# A nanobody meets YgiN: reading an interface swap by swap

The target, quinol monooxygenase YgiN from Motilibacter peucedani: MRFSLVSDAAAAEFDDLLSAALPGVEADEPGTLVYLVHRVADPLERVVTAVYADAAAHETHNARPGMAALLARLPELTSSVLVEEHSSVTGFAHLPAKELV

The starting nanobody: QVQLQESGGGLEQAGDSLRLSCAASGLTSSNYDGGWFRQAPGKEREFVAYIVSYIDVPYYTNSVKGRFTISRDNAKNTVYLQMNSLKPEDTAVYYCARPLYSPNPRLPESYDYWGQGTQVTVSS

The two are predicted to dock like this:
Amino acid sequence: MRFSLVSDAAAAEFDDLLSAALPGVEADEPGTLVYLVHRVADPLERVVTAVYADAAAHETHNARPGMAALLARLPELTSSVLVEEHSSVTGFAHLPAKELV
Amino acid sequence: QVQLQESGGGLEQAGDSLRLSCAASGLTSSNYDGGWFRQAPGKEREFVAYIVSYIDVPYYTNSVKGRFTISRDNAKNTVYLQMNSLKPEDTAVYYCARPLYSPNPRLPESYDYWGQGTQVTVSS
Repeated sequence: MRFSLVSDAAAAEFDDLLSAALPGVEADEPGTLVYLVHRVADPLERVVTAVYADAAAHETHNARPGMAALLARLPELTSSVLVEEHSSVTGFAHLPAKELV
Repeated sequence: QVQLQESGGGLEQAGDSLRLSCAASGLTSSNYDGGWFRQAPGKEREFVAYIVSYIDVPYYTNSVKGRFTISRDNAKNTVYLQMNSLKPEDTAVYYCARPLYSPNPRLPESYDYWGQGTQVTVSS
């Protein structure tokens, strides 16, 4: 997902809400297989790469109170949200002890 | 081939409600993002509403906020526009549109598929 934030203040609120929600996602959502938040060159853009085990895992993720709170704010914080769905074919990940930059 | 069909337009009195539907066929994606635009005589087509289906997040132009509601039914591959508290200023041809993968869903140029339009007329 690509989020286009409307201002620096909106971007800060988005980041705060997401940072507050993610520990619960990591701890309690084994069906959320990947959730990576990226900064891009545009300081008002955010990119999220997510992989869910199935549609039920995606619904569970969106219904989590911290995630639902973020989603409810998105119409005011963002001018658009772009979604690309991809089918997995093949691949791997080598994850370092420290998160990639 | 993707085809979009609007329905539900008509003649209403100010303060009435109307629900527009946009049924799609031939889509190859489960993404049901949809937008509504309107065009009054002699004016440019303007953005009304958009829904990001994957996360169920709606967006509205300021003049319709609190009066119009965009929604979807993925089982029917249909996007709706519930229009409450209609005003004469809402009189226009209403078009539904779907982006394939577009960076700005508020711009008409960002949409790949368009319906034929449905007339909404609101008298005072």

## The site

The site combines target helix residues, including H58, L71, L74 and P75, with a stretch running from T78 through the S79–L82 strand to E85. The nanobody's CDR2 loop lies across helix and strand, while CDR3 meets the strand and the loop after it.

Structures and changes in binding all come from computer predictions, with nothing measured at the bench. Each trial makes several swaps in the parent, the best nanobody so far. Numbering runs sequentially along each chain rather than following an antibody scheme.

## The CDR2 face

Trial 1: what do N31A, Y59V and Y101R do?

Prediction: they are very harmful, and the complex cannot be modelled reliably. In the parent, binder N31 grazes target V83 and binder Y101 touches target E84. Binder Y59 covers target P75 and T78–S80, hydrogen-bonding to T78. Valine lacks both its reach and its hydroxyl, which may explain the loss.

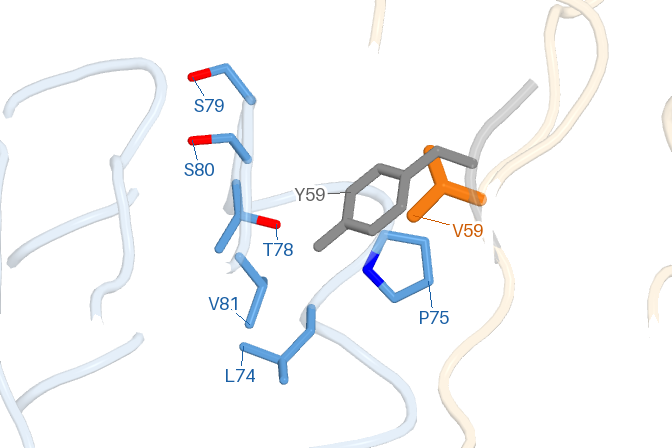
Y59V beside target P75 and T78–S80, with the old side chain gray, the new one orange and target residues blue. Throughout, dashed lines are the polar contacts of just the one model drawn; only those that persist from model to model count as bonds in the text.

Trial 2: how about Y54I, Y59I and Y101Q?

Prediction: the effect is strongly negative, with no dependable pose. The binder gives up tyrosines that contacted target H58, V83 and E85 (position 54), the patch around T78 (59) and E84 (101). Any of these losses could matter.

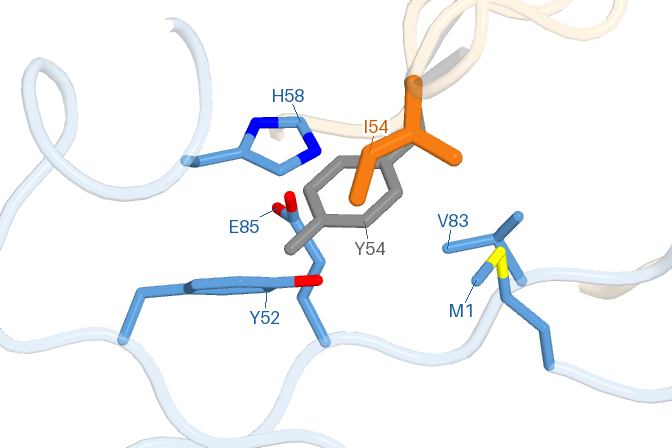
Y54I laid onto the parent's pose, near target H58, V83 and E85.

Trial 3: what follows from S30P and I55Y?

Prediction: the pair is very harmful, leaving the binder's placement uncertain. Binder S30 has no lasting contact, but I55 nestles among target M1, L71 and V81. Tyrosine may fit that greasy patch poorly, though proline could also disturb CDR1.

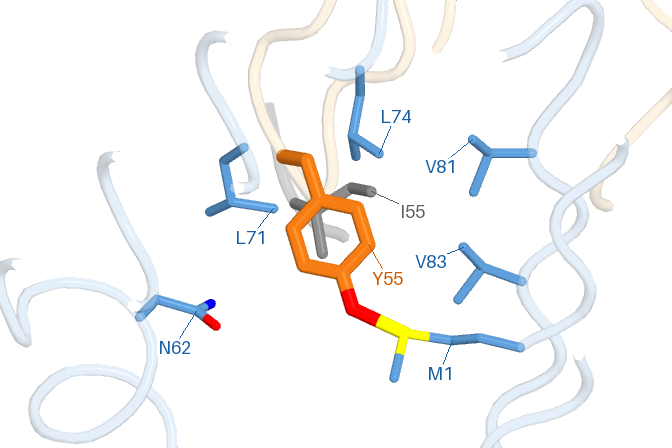
I55Y among target M1, L71 and V81.

Trial 4: what changes with Y54L and P105L?

Prediction: both together are harmless, and the parent stays. Binder L54 keeps target V83 and E85, and trades the H58 contact for a backbone hydrogen bond to target N62. Binder L105 loses proline's contact with target S80. Apparently position 54 can do without a ring.

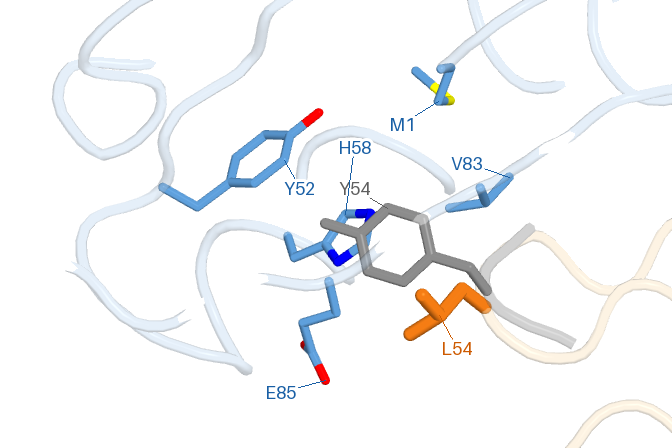
Y54L near target H58, V83 and E85.

Trial 5: what do V52Y, I55W and R106Q bring?

Prediction: a negative effect, with no trustworthy complex. Binder V52 and I55 both rest on target V81, where large rings may crowd each other. The third swap removes an arginine that hydrogen-bonded to the backbone of target S79.

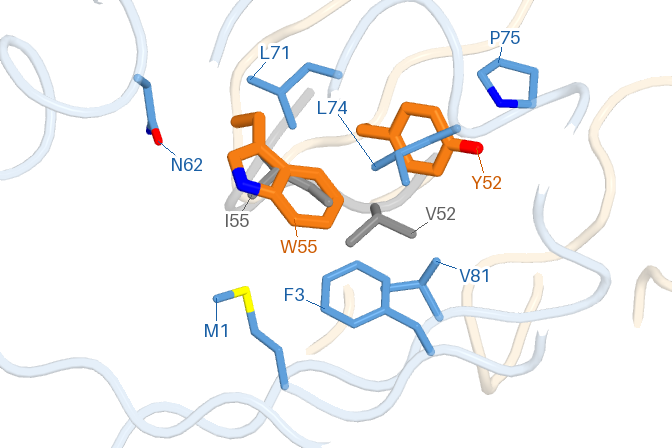
I55W and V52Y near target M1, L71 and V81.

## CDR1 and the contacts along the strand

Trial 6: do S30R, N31E and S102V make a difference?

Prediction: they are harmless, and none is kept. Neither new CDR1 charge finds a steady partner, and binder V102 only brushes target L82, as serine did. CDR1 seems peripheral to this site.

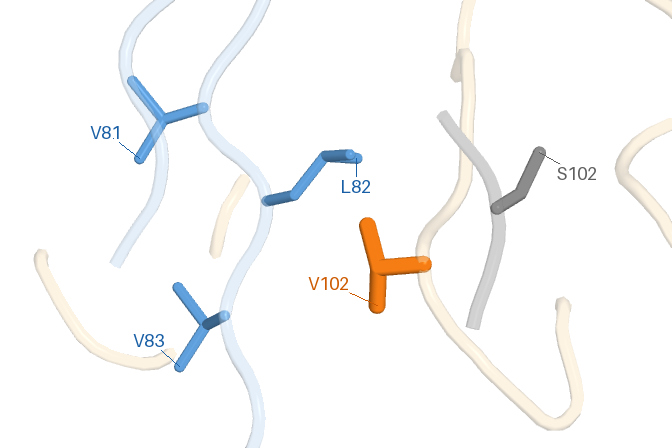
S102V beside target V81, L82 and V83.

Trial 7: what about Y54F and Y59H?

Prediction: the swaps are harmful, and no clear pose emerges. Both keep a ring but remove a hydroxyl. Since binder position 54 tolerated leucine, suspicion falls on 59, where the shorter histidine may not reproduce tyrosine's bond to target T78.

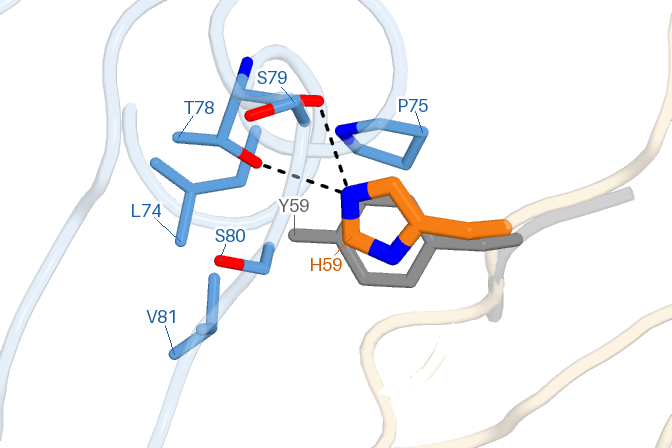
Y59H near target P75 and T78–S80.

Trial 8: how do P58R and R106Y fare?

Prediction: their effect is negative, and the docking becomes uncertain. Binder P58 only skims target P75, while R106 hydrogen-bonds to the backbone of target S79. Tyrosine may be a poor substitute for that flexible donor, but the swaps are not tested separately.

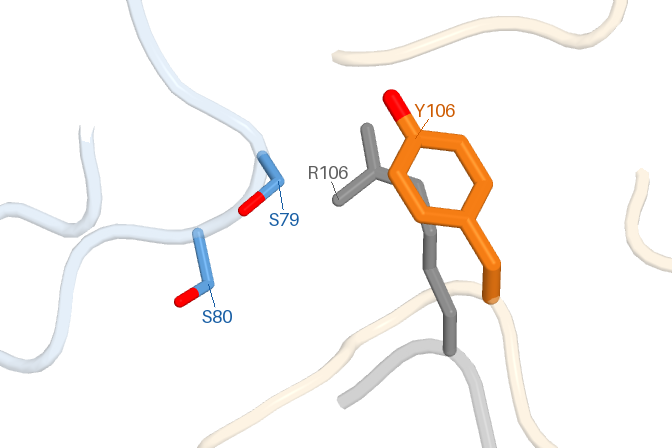
R106Y beside target S79 and S80.

Trial 9: what comes of S53I, Y54A and Y101H?

Prediction: the effect is neutral, so the parent stands. Binder I53, like serine, has no steady partner, A54 retains only target V83, and H101 lets go of target E84. Binder V57 gains target L71. Neither replaced tyrosine looks essential.

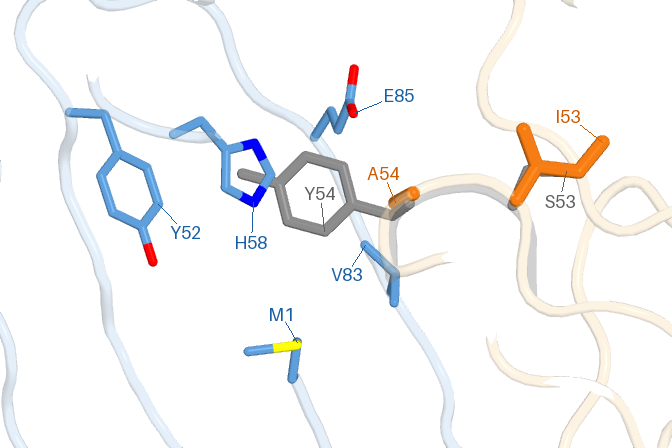
Y54A and S53I, with target H58, V83 and E85.

Trial 10: and Y54A with S102P and P103K?

Prediction: this set is helpful and becomes the parent. Binder A54 touches target V83 and E85, and its backbone hydrogen-bonds to target N62. Where serine only brushed target L82, binder P102 lies against L82, V83 and E84. Binder K103 merely grazes L82. Y54A was part of a neutral set before, so the gain may come from reshaping CDR3.

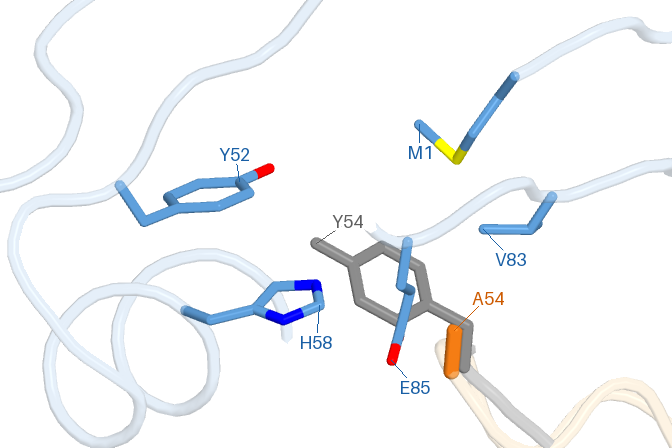
Y54A near target H58, V83 and E85.

## Around target P75 and V81

Trial 11: what happens with Y50L, P58T and Y59E?

Prediction: a large negative effect, with no credible pose. Binder Y50 and P58 made only glancing contacts, with the target strand and P75 respectively. Glutamate at 59 replaces the ring lying on target P75 with a charge, plausibly a poor match for that nonpolar surface.

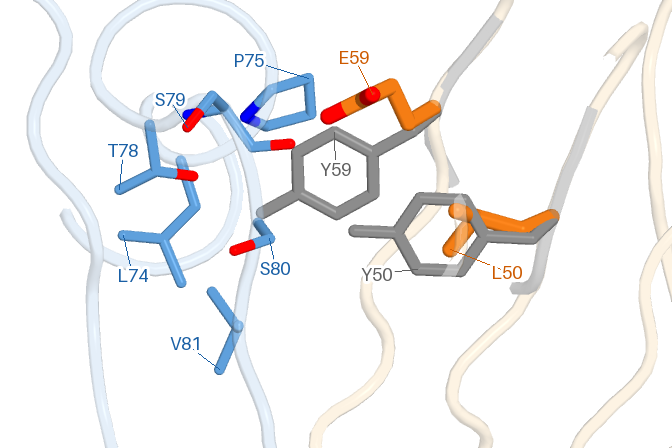
Y59E and Y50L laid onto the parent's pose, near target P75 and T78–V81.

Trial 12: what is the result of Y59F and N104F?

Prediction: they are harmful, though the complex still forms in the model. Binder F59 keeps target P75 and reaches V81, but loses S79, S80 and the hydrogen bond to T78. Binder position 104 grazes target L82 before and after. This points to tyrosine's hydroxyl without isolating it.

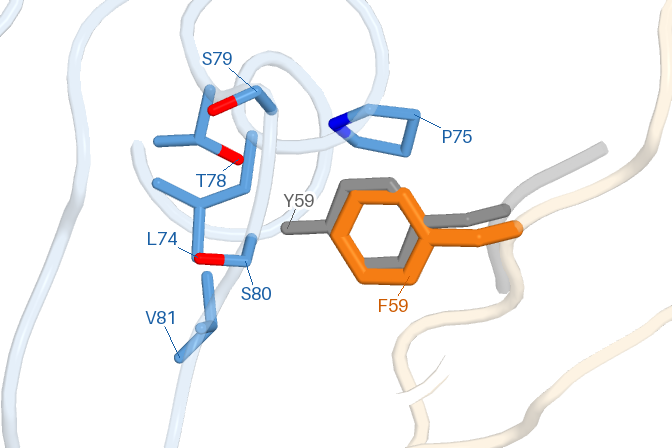
Y59F beside target P75, T78 and V81.

Trial 13: where do V52I and P58F lead?

Prediction: the effect is negative. Binder I52 keeps target V81 but loses V83, and F58 skims target P75 just as proline did. Binder I55 also loses target V81, and Y59 loses target S79, suggesting that added bulk unsettles CDR2.

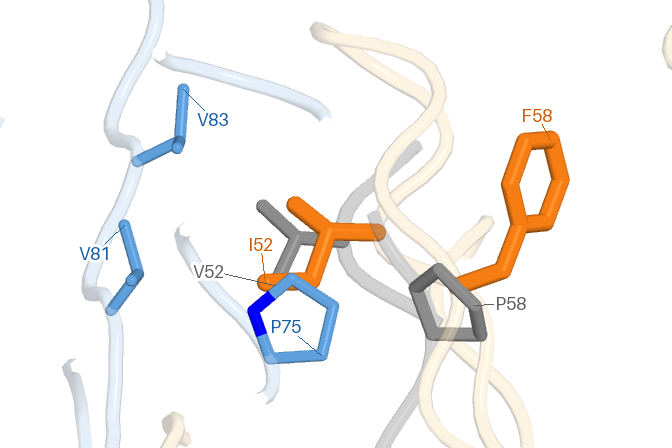
V52I and P58F with target P75, V81 and V83.

Trial 14: how do Y50W, I55T and Y59T perform?

Prediction: they are very harmful, and the pose is unresolved. Threonine offers less nonpolar surface than binder I55 gave target L71 and V81, and far less reach than Y59 had toward target T78. Tryptophan meanwhile adds bulk beside the target strand.

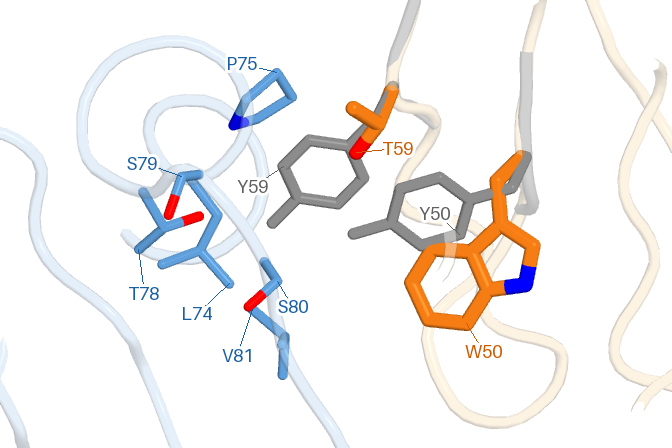
Y59T and Y50W laid onto the parent's pose, near target P75 and T78–V81.

## Where the loops meet S79 and the L71 patch

Trial 15: what do P58R, P102I and P105F do?

Prediction: the effect is positive, and all three carry forward. Binder F105 keeps proline's contact with target S80, adds V81 and pairs backbone to backbone with S79. Binder I102 exchanges its packing along target L82–E84 for a backbone hydrogen bond to S80, and binder K103 gains one to S79.

Unlike proline, the new residues have a backbone NH, which may help CDR3 align with the strand, although leucine at 105 made no such bond in trial 4. Binder R58 still only skims target P75, so it was probably not the problem on its own in trial 8.

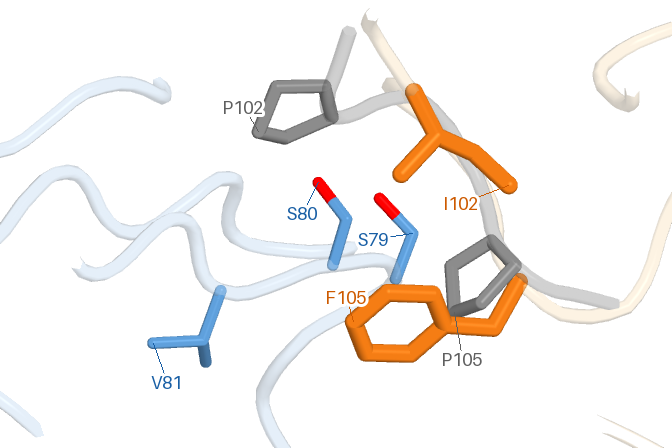
P105F and P102I at target S79–V81, with the old binder laid onto the new pose.

Trial 16: what about V52T, I55M and F105M?

Prediction: very harmful, with no reliable arrangement of the chains. Binder T52 brings polarity near target V81 and V83. Flexible methionines replace I55, which sat on target M1 and L71, and F105, which sat on target S80 and V81. A looser nonpolar fit is one possible cause.

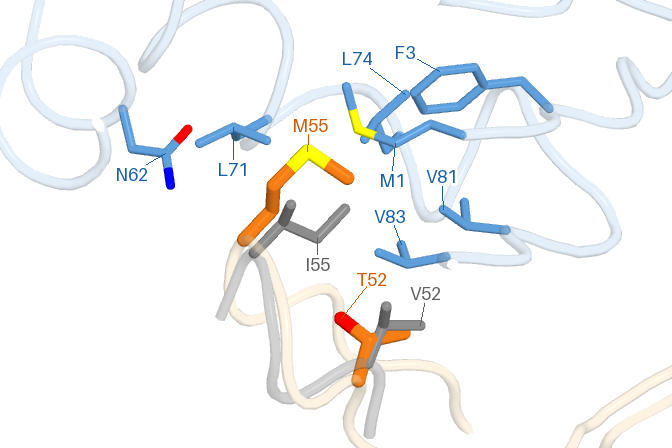
I55M and V52T near target M1, L71, V81 and V83.

Trial 17: what follows from A54P, I55S and N104F?

Prediction: the effect is strongly negative, and the pose is in doubt. Serine cannot cover target M1 and L71 as binder I55 did. Proline constrains the binder's backbone beside target V83, and a bulky ring replaces the asparagine now touching target S79.

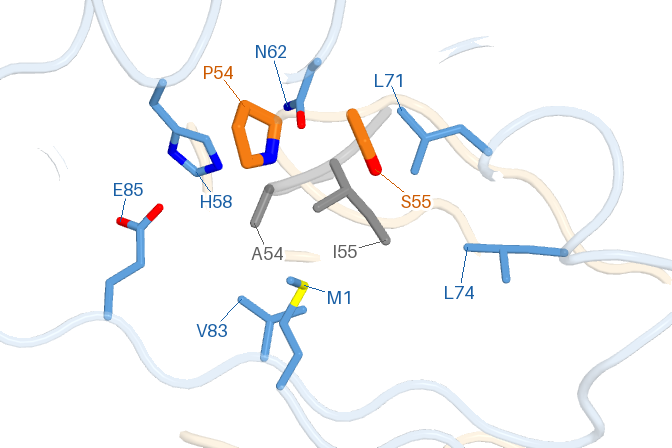
I55S and A54P near target M1, L71 and V83.

Trial 18: how do V52I, V57M and F105K fare?

Prediction: they do substantial harm, and no convincing complex results. Binder V57 fitted against target L71, L74 and P75, where methionine may be too long. Isoleucine again enlarges binder position 52, and lysine puts a charge where F105 met target V81.

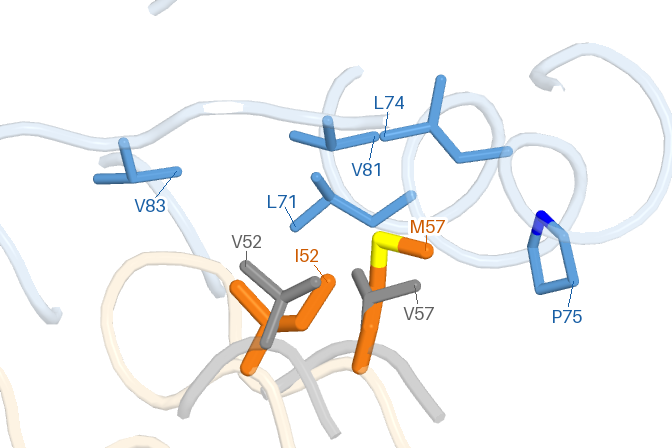
V57M and V52I with target L71, L74, P75 and V81.

Trial 19: what do I102P and F105L change?

Prediction: they are helpful, and both are kept. Binder P102 preserves the backbone bond to target S80, so that bond needs no NH at 102. Binder L105 still pairs with target S79 and touches S80, but leaves V81, which binder V52 now packs against. Proline may stiffen the loop, though the contacts alone do not explain the gain.

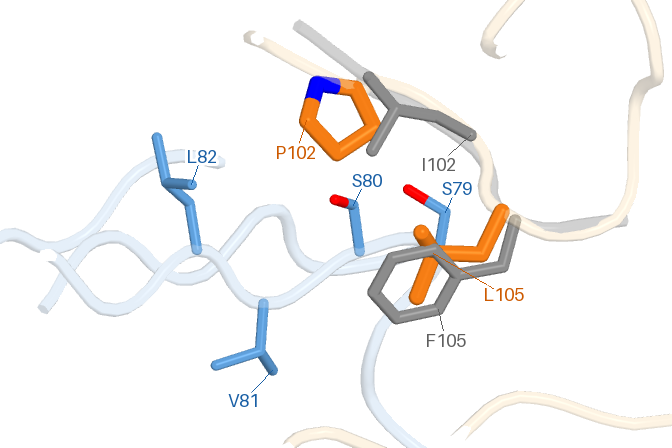
F105L and I102P along target S79–L82.

## The whole interface

The best design comes from trial 19 and carries Y54A, P58R, S102P, P103K and P105L. Its predicted binding is far better than the starting nanobody's, and its interface is modelled with confidence.

Its sequence: QVQLQESGGGLEQAGDSLRLSCAASGLTSSNYDGGWFRQAPGKEREFVAYIVSAIDVRYYTNSVKGRFTISRDNAKNTVYLQMNSLKPEDTAVYYCARPLYPKNLRLPESYDYWGQGTQVTVSS

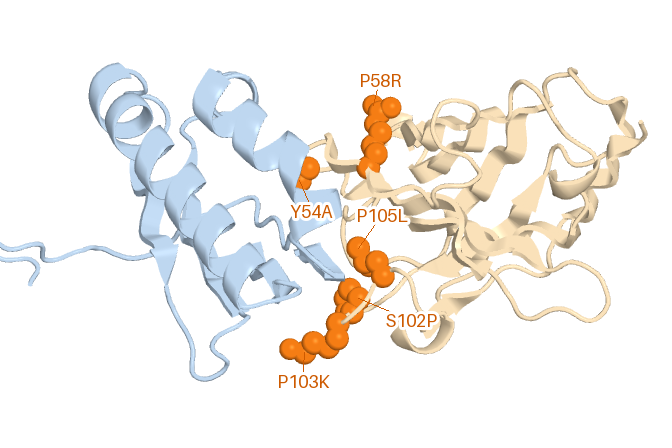
The final complex, with the target pale blue, the binder pale orange and side chains that differ from the start as orange spheres.

## What this target wants

The predictions favor compact, branched hydrophobic residues in CDR2: binder V52 on target V81 and V83, I55 on L71, and V57 on L71, L74 and P75. They also favor tyrosine at binder 59, with its ring on target P75 and its hydrogen bond to T78. Alanine suffices at binder 54, whose backbone bonds to target N62.

In CDR3, they favor backbone hydrogen bonds to target S79 and S80, made by binder P102, K103 and a hydrophobic L105, with N104 resting against S79. Binder K103 also forms a salt bridge with target E45, despite the like charge of target R2 nearby. Framework K65 pairs with target E76.

The swaps to avoid are those at binder 52, 55 and 59, whether bulkier, smaller or more polar. Every trial that changed one of them was predicted to be harmful, although each included other swaps, so the pattern is stronger evidence than any single result.